# Shaping a minibinder against a DUF5348 domain

A lysine stands on one strand of this site, bringing a positive charge to a surface it shares with tryptophans, histidines and aliphatic side chains. The target is a DUF5348 domain-containing protein from Ktedonobacterales, and the binder is a helical miniprotein of 94 residues. Every structure and outcome here comes from computation, plausible but untested by experiment.

Target: MRKRVREGILIRDENKRYCLHELGVPLERALTFTSGYSAEIWLNREWIAGCIEGDGQDYWFFVEGGRRFLLPEHMKARYTELH

Starting binder: NALREKNAERFTSPEDRIAWFYLVSEIEEDAPYLIERFGATEEEMDEFIEFVILNVKPETLKRFKAAIVNEDYDTIDEIYDELFAQFKKSRAAQ

In silico complex, binder last:
Amino acid sequence: MRKRVREGILIRDENKRYCLHELGVPLERALTFTSGYSAEIWLNREWIAGCIEGDGQDYWFFVEGGRRFLLPEHMKARYTELH
Amino acid sequence: NALREKNAERFTSPEDRIAWFYLVSEIEEDAPYLIERFGATEEEMDEFIEFVILNVKPETLKRFKAAIVNEDYDTIDEIYDELFAQFKKSRAAQ
């Protein structure tokens, strides 16, 4: 299995879901994150790994070590997928 | 950060806005490299990032986007050099 890293900018859509917008990819083809996705977000000068979970109102990012925060918009993020 | 959010309206094109957020994030990620390359301080680097947020032009964003897509890291460094030179000129004129 080869891993592929997709890197882009998190943008919230009209349904309050977060989409990963990669440079050079049409806007309509952005990856939409839903509950259960693992990702990394560039925050405070480091890549922070976590899991995305929705609670019915907002999407949260759960980091290792038990912390969580609301998923930020307009931050660089990356997602590793198998293909 | 608040400065980025306040200035997102500079760009009406969603593609330019995405490239803009990406560029700012890339400079922040590359800050240790750029500090060394430019002989800058961390404070000067923060000021440079603010300069880019406020001043980068759509033409530069399009060139940056193409460079990222093509993995053309020499062009990315040229863009960084050009932006830093513009920043230094703006400081000298004050």

The binder's second helix lies against the target's strands, with its other helices touching nearby. Substitutions are always in the binder, and each mutant is compared with the baseline, the best design so far.

## P14I and I68V

What happens with isoleucine in helix 2 and valine in helix 4? Predicted binding is improved. Ile14 meets target Leu27 as proline did, Val68 stays against target Leu23, and binder Lys65 joins it there. The hydrophobic fit may be better, though neither substitution can be credited alone. Both enter the baseline.

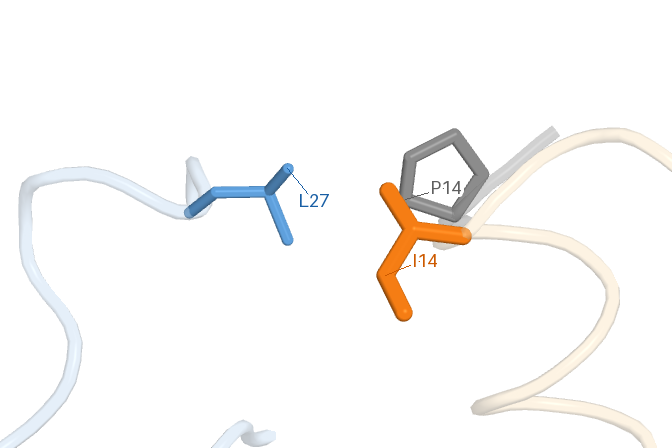
P14I beside target Leu27, with the old side chain gray, the new one orange and target residues blue. The close-ups each come from a single predicted structure, whose polar contacts are dashed; some don't hold up in repeat predictions, and the text doesn't count them.

## F21Y and E28R

How do tyrosine and arginine fare in helix 2? They are expected to hurt badly. Tyr21 keeps phenylalanine's contacts with target Ile9 and His74 and adds a hydrogen bond to the histidine. But Arg28 finds no stable partner, where glutamate grazed target Trp42. Binder Glu5 also leaves His74, and Glu29 loses its hydrogen bond to target Trp47.

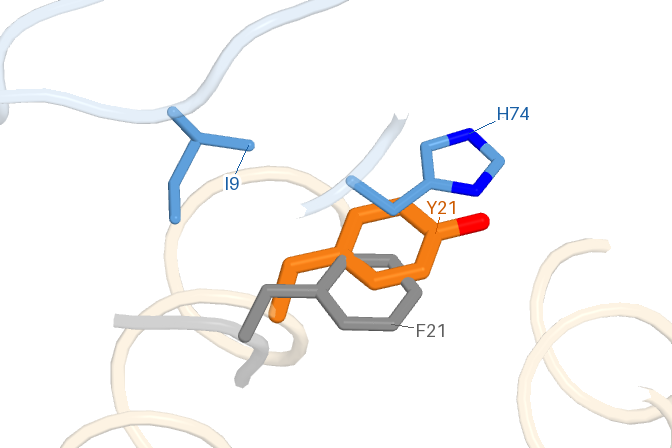
F21Y with target Ile9 and His74.

## F21I and Y22L

Can aliphatic side chains replace these neighboring rings? Predicted binding falls sharply. Ile21 retains target Ile9 and His74. Leu22, however, gives up tyrosine's contacts with target Glu7 and Gly8, including the hydrogen bond to Glu7. A flat ring may cover this strand better.

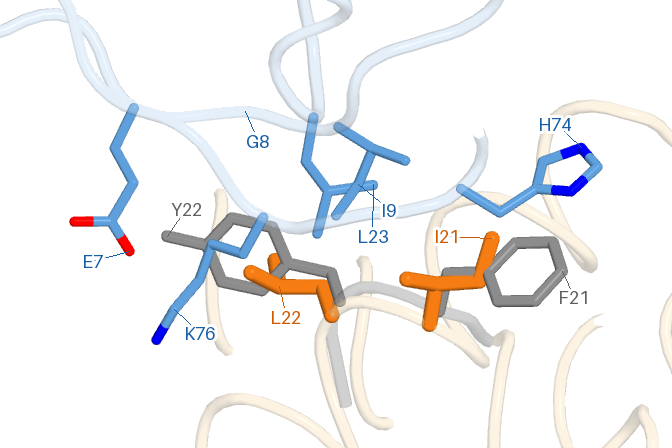
Y22L and F21I with target Glu7, Gly8, Ile9, Leu23, His74 and Lys76.

## E5R and E28R

What if glutamates in helices 1 and 2 become arginines? This is predicted to diminish binding greatly. Arg5 touches target His74 without glutamate's hydrogen bond, Arg28 again lacks a partner, and binder Glu29 leaves target Trp47. Both E28R mutants fare poorly, perhaps because target Arg45 repels the added charge.

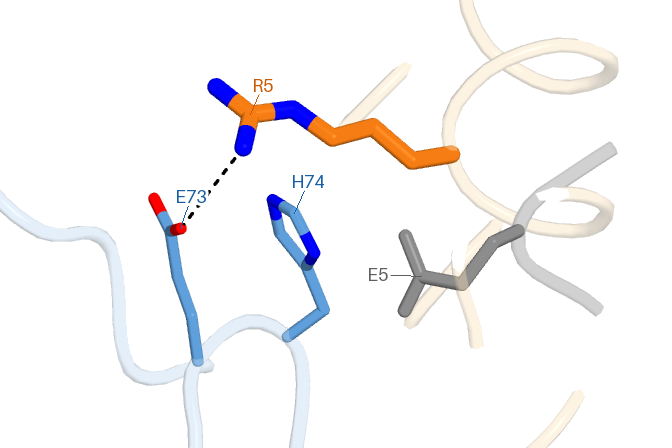
E5R with target Glu73 and His74.

## Y22F and E26Q

What follows from removing a hydroxyl and a charge? The pair is expected to help. Phe22 loses the hydrogen bond to target Glu7 but still covers Glu7, Gly8, Ile9, Leu23 and Lys76. Gln26 trades a salt bridge with target Lys76 for a hydrogen bond, and plausibly relieves repulsion from Glu7. Both are carried forward.

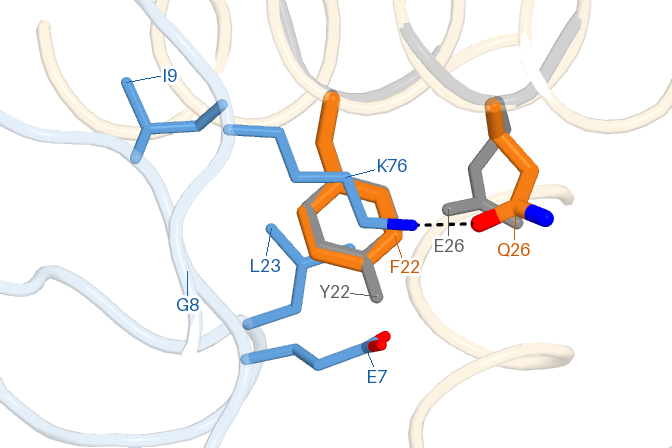
Y22F and E26Q with target Glu7, Gly8, Ile9, Leu23 and Lys76.

## I18T and W20F

Do smaller side chains suit these helix 2 positions? The model predicts a boost in binding. Thr18 keeps target Ile9, exchanges Ile11 for Leu23, and hydrogen-bonds to His21, which isoleucine could only lean against. That bond may outweigh the binder's lost contacts with target Leu27. Position 20 has no lasting target contact either way, but could act through the fold. Both join the baseline.

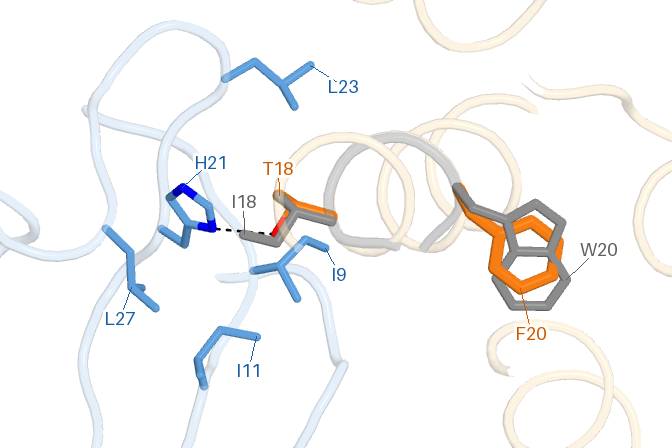
I18T and W20F with target Ile9, Ile11, His21, Leu23 and Leu27.

## F22N and E29D

How about short polar residues here? Predicted binding is greatly reduced. Asn22 loses target Glu7, Gly8 and Lys76. Asp29 preserves glutamate's salt bridge with Lys76 and its contact with target Trp42, but no longer reaches Trp47. Both seem too small for the surfaces they inherit.

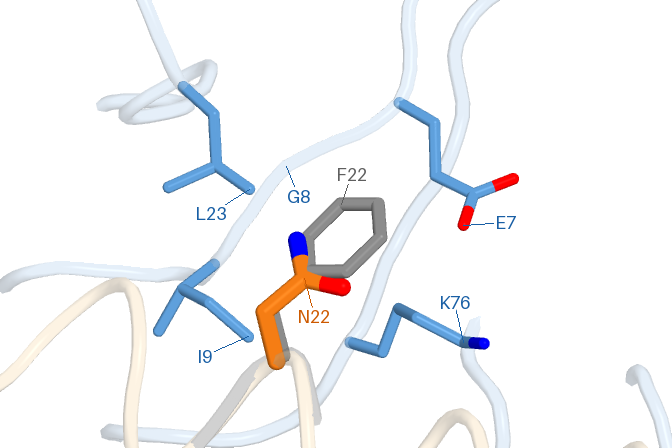
F22N with target Glu7, Gly8, Ile9, Leu23 and Lys76.

## F21Y and E28D

What does Tyr21 do alongside a shorter acid? Predicted binding is essentially unchanged, so the baseline stays. Tyr21 hydrogen-bonds to target His74, while Asp28 keeps the hydrogen bond that Glu28 now makes to target Trp42 and adds a salt bridge with Arg45. This tolerance points toward Arg28 as the earlier problem.

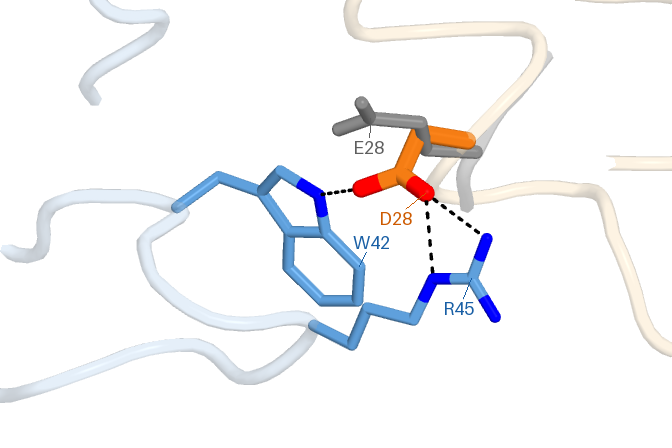
E28D with target Trp42 and Arg45.

## F22L and E29H

Can leucine and histidine serve in helix 2? They are expected to hurt considerably. Leu22 again misses target Glu7 and Gly8. His29 retains only target Trp42, losing Trp47 and Lys76, and binder Glu28 lets go of Trp42.

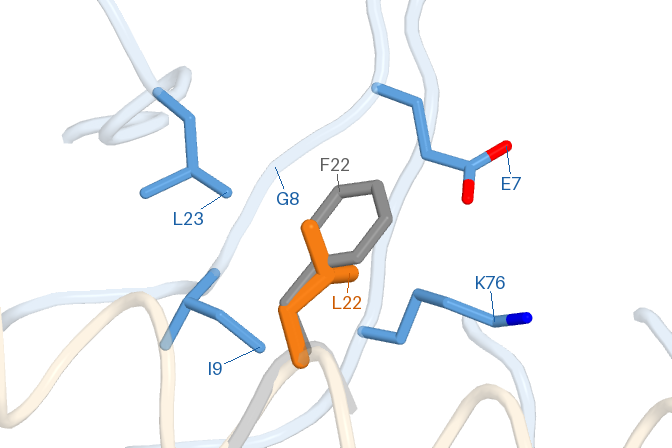
F22L with target Glu7, Gly8, Ile9, Leu23 and Lys76.

## E29S and D46N

What if acids in helices 2 and 3 turn neutral? Binding drops steeply in the prediction. Ser29 hydrogen-bonds to target Lys76 and touches Trp42, but loses Trp47 and the salt bridge. Asn46 merely brushes target Arg45, aspartate's former salt-bridge partner. Either substitution could be responsible.

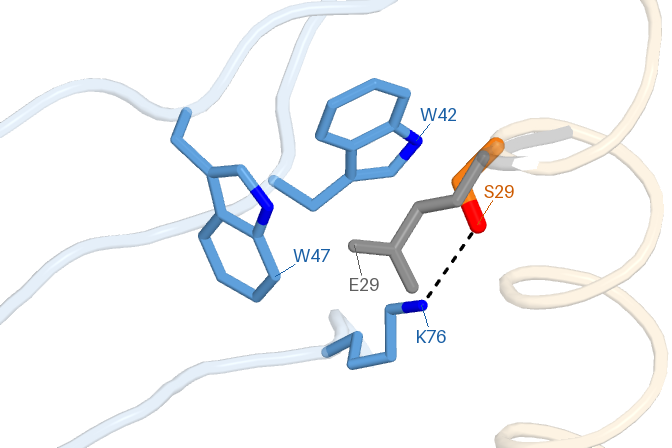
E29S with target Trp42, Trp47 and Lys76.

## F21Y and E28Q

And Tyr21 with an amide at 28? Expected binding stays about level. Tyr21 again bonds to target His74, Gln28 only skims target Trp42, and binder Asp46 loses its salt bridge with Arg45. Those polar links look dispensable, shifting suspicion for the previous result toward Ser29.

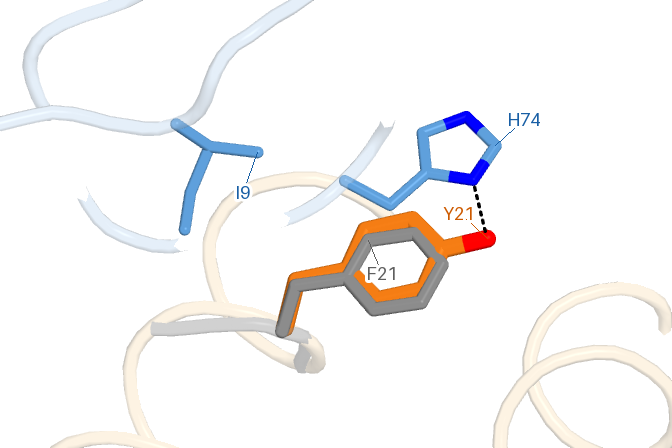
F21Y with target Ile9 and His74.

## E5K and F21Y

Does lysine in helix 1 change how Tyr21 fares? The model predicts no real difference in binding. Lys5 touches target His74 without a hydrogen bond, and binder Arg4 loses its bond to that residue's backbone. Tyrosine's new bond to His74 may compensate.

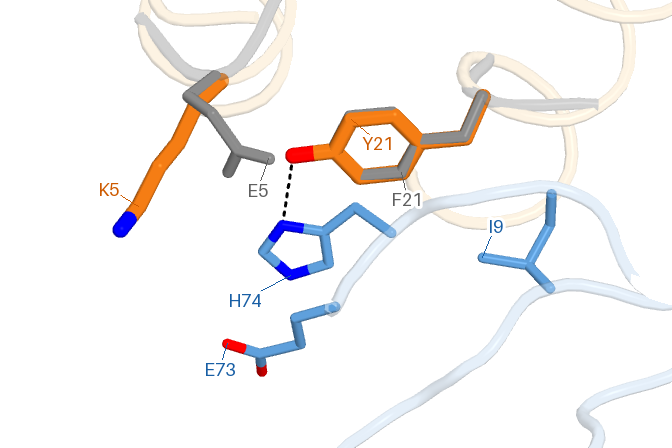
F21Y and E5K with target Ile9, Glu73 and His74.

## E29L and F64Y

What about leucine in helix 2 and tyrosine in helix 4? Predicted binding holds steady. Leu29 gives up glutamate's salt bridge and hydrogen bond but rests against target Trp42 and Trp47, suggesting that covering these rings matters more than charge. Tyr64, like phenylalanine, hardly reaches target Leu23.

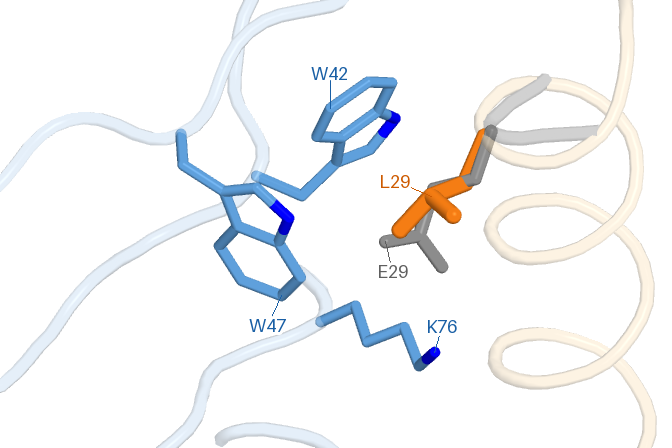
E29L with target Trp42, Trp47 and Lys76.

## A19W and F22W

How does helix 2 take a pair of tryptophans? They are predicted to diminish binding severely. The model cannot place this mutant reliably, so its contacts offer no explanation. Ala19 and Phe22 both lie near target Leu23, and crowding is one possibility.

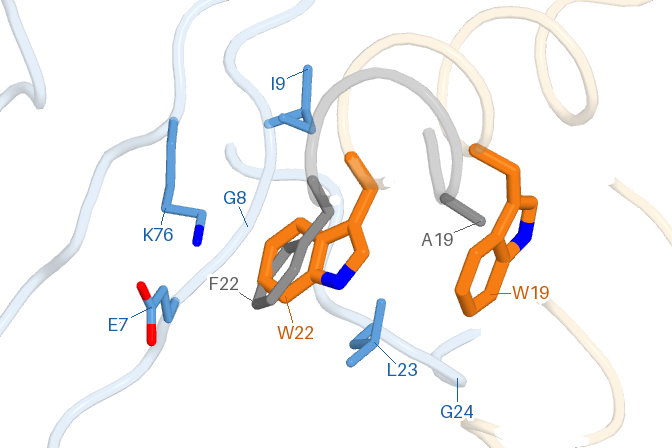
F22W and A19W with target Glu7, Gly8, Ile9, Leu23, Gly24 and Lys76.

## F21H and F64M

What if these phenylalanines become histidine and methionine? Predicted binding scarcely moves. Binder His21 keeps target Ile9 and His74, so a smaller, more polar ring appears acceptable. Met64 loses only a marginal contact with target Leu23.

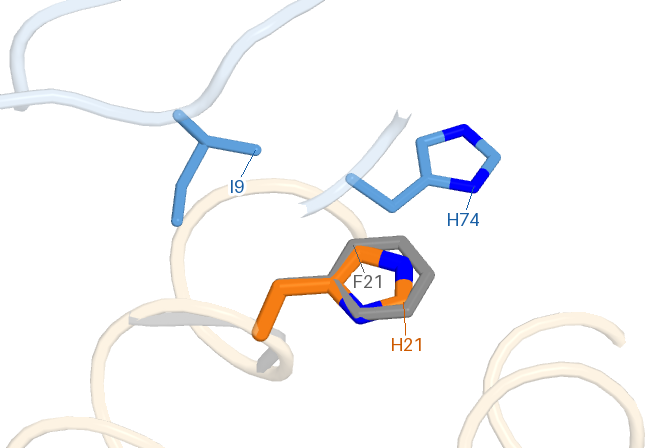
F21H with target Ile9 and His74.

## F22L and E29K

How does Leu22 fare with a charge reversal at 29? Expect much weaker binding. Leu22 again leaves target Glu7 and Gly8 uncovered. Lys29 keeps target Trp42 but loses Trp47 and Lys76, whose positive charge may repel it.

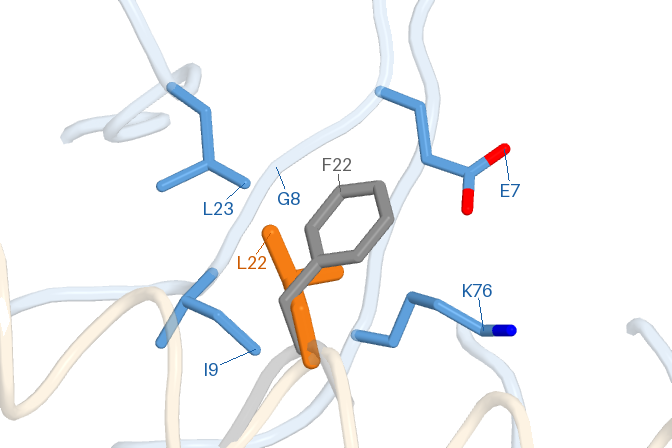
F22L with target Glu7, Gly8, Ile9, Leu23 and Lys76.

## A19V and K65R

Does modest extra bulk in helices 2 and 4 matter? Predicted binding remains about the same. Like their predecessors, Val19 just grazes target Leu23, and Arg65 grazes Leu23 and Gly24. Both appear peripheral.

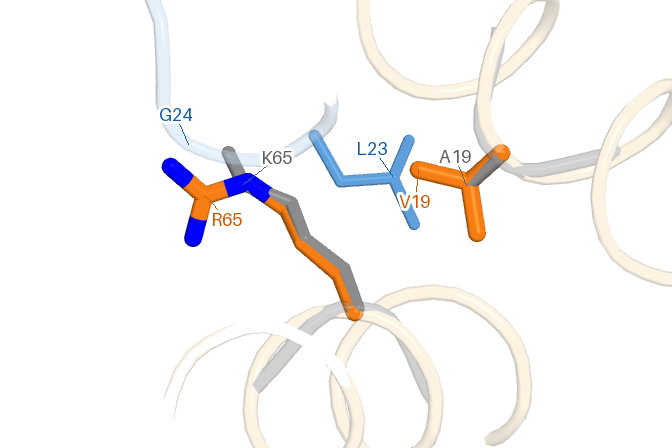
K65R and A19V with target Leu23 and Gly24.

## Q26L and E29L

What happens with leucine at both helix 2 positions? A large loss of binding is predicted, and the binder's placement is too uncertain to read contacts. Leu29 was tolerated beside Gln26, so the cause may be Leu26 itself, or the removal of both polar partners of target Lys76.

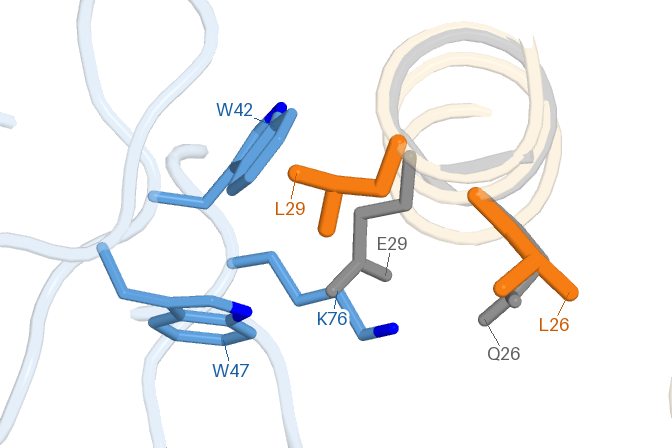
E29L and Q26L, laid onto the baseline's pose, with target Trp42, Trp47 and Lys76.

## What this target wants

The best design carries P14I, I18T, W20F, Y22F, E26Q and I68V. Its interface is modelled with confidence, and its predicted binding is far better than the starting binder's.

Final binder: NALREKNAERFTSIEDRTAFFFLVSQIEEDAPYLIERFGATEEEMDEFIEFVILNVKPETLKRFKAAVVNEDYDTIDEIYDELFAQFKKSRAAQ

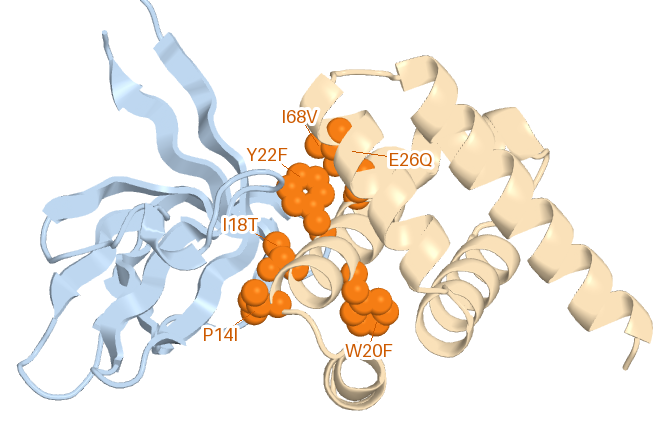
The final complex, with the target pale blue, the binder pale orange and side chains that differ from the start as orange spheres.

The predictions favor an interface carried by helix 2. Binder position 22 suits a phenyl ring spread over target Glu7, Gly8, Ile9, Leu23 and Lys76. Position 26 suits a neutral polar partner for Lys76, and position 29 needs to reach target Trp42 and Trp47, as glutamate and leucine do. Threonine at 18 offers target His21 a hydrogen bond, while phenylalanine, tyrosine or histidine at 21 covers Ile9 and His74. At the edges, hydrophobic residues at 14, 68 and 69 meet target His21 and Leu23.

The models argue against leucine, asparagine or tryptophan at 22, arginine at 28, short or basic residues at 29, and leaving target Lys76 without a polar partner. Each was tried alongside another substitution, so these warnings remain inferences.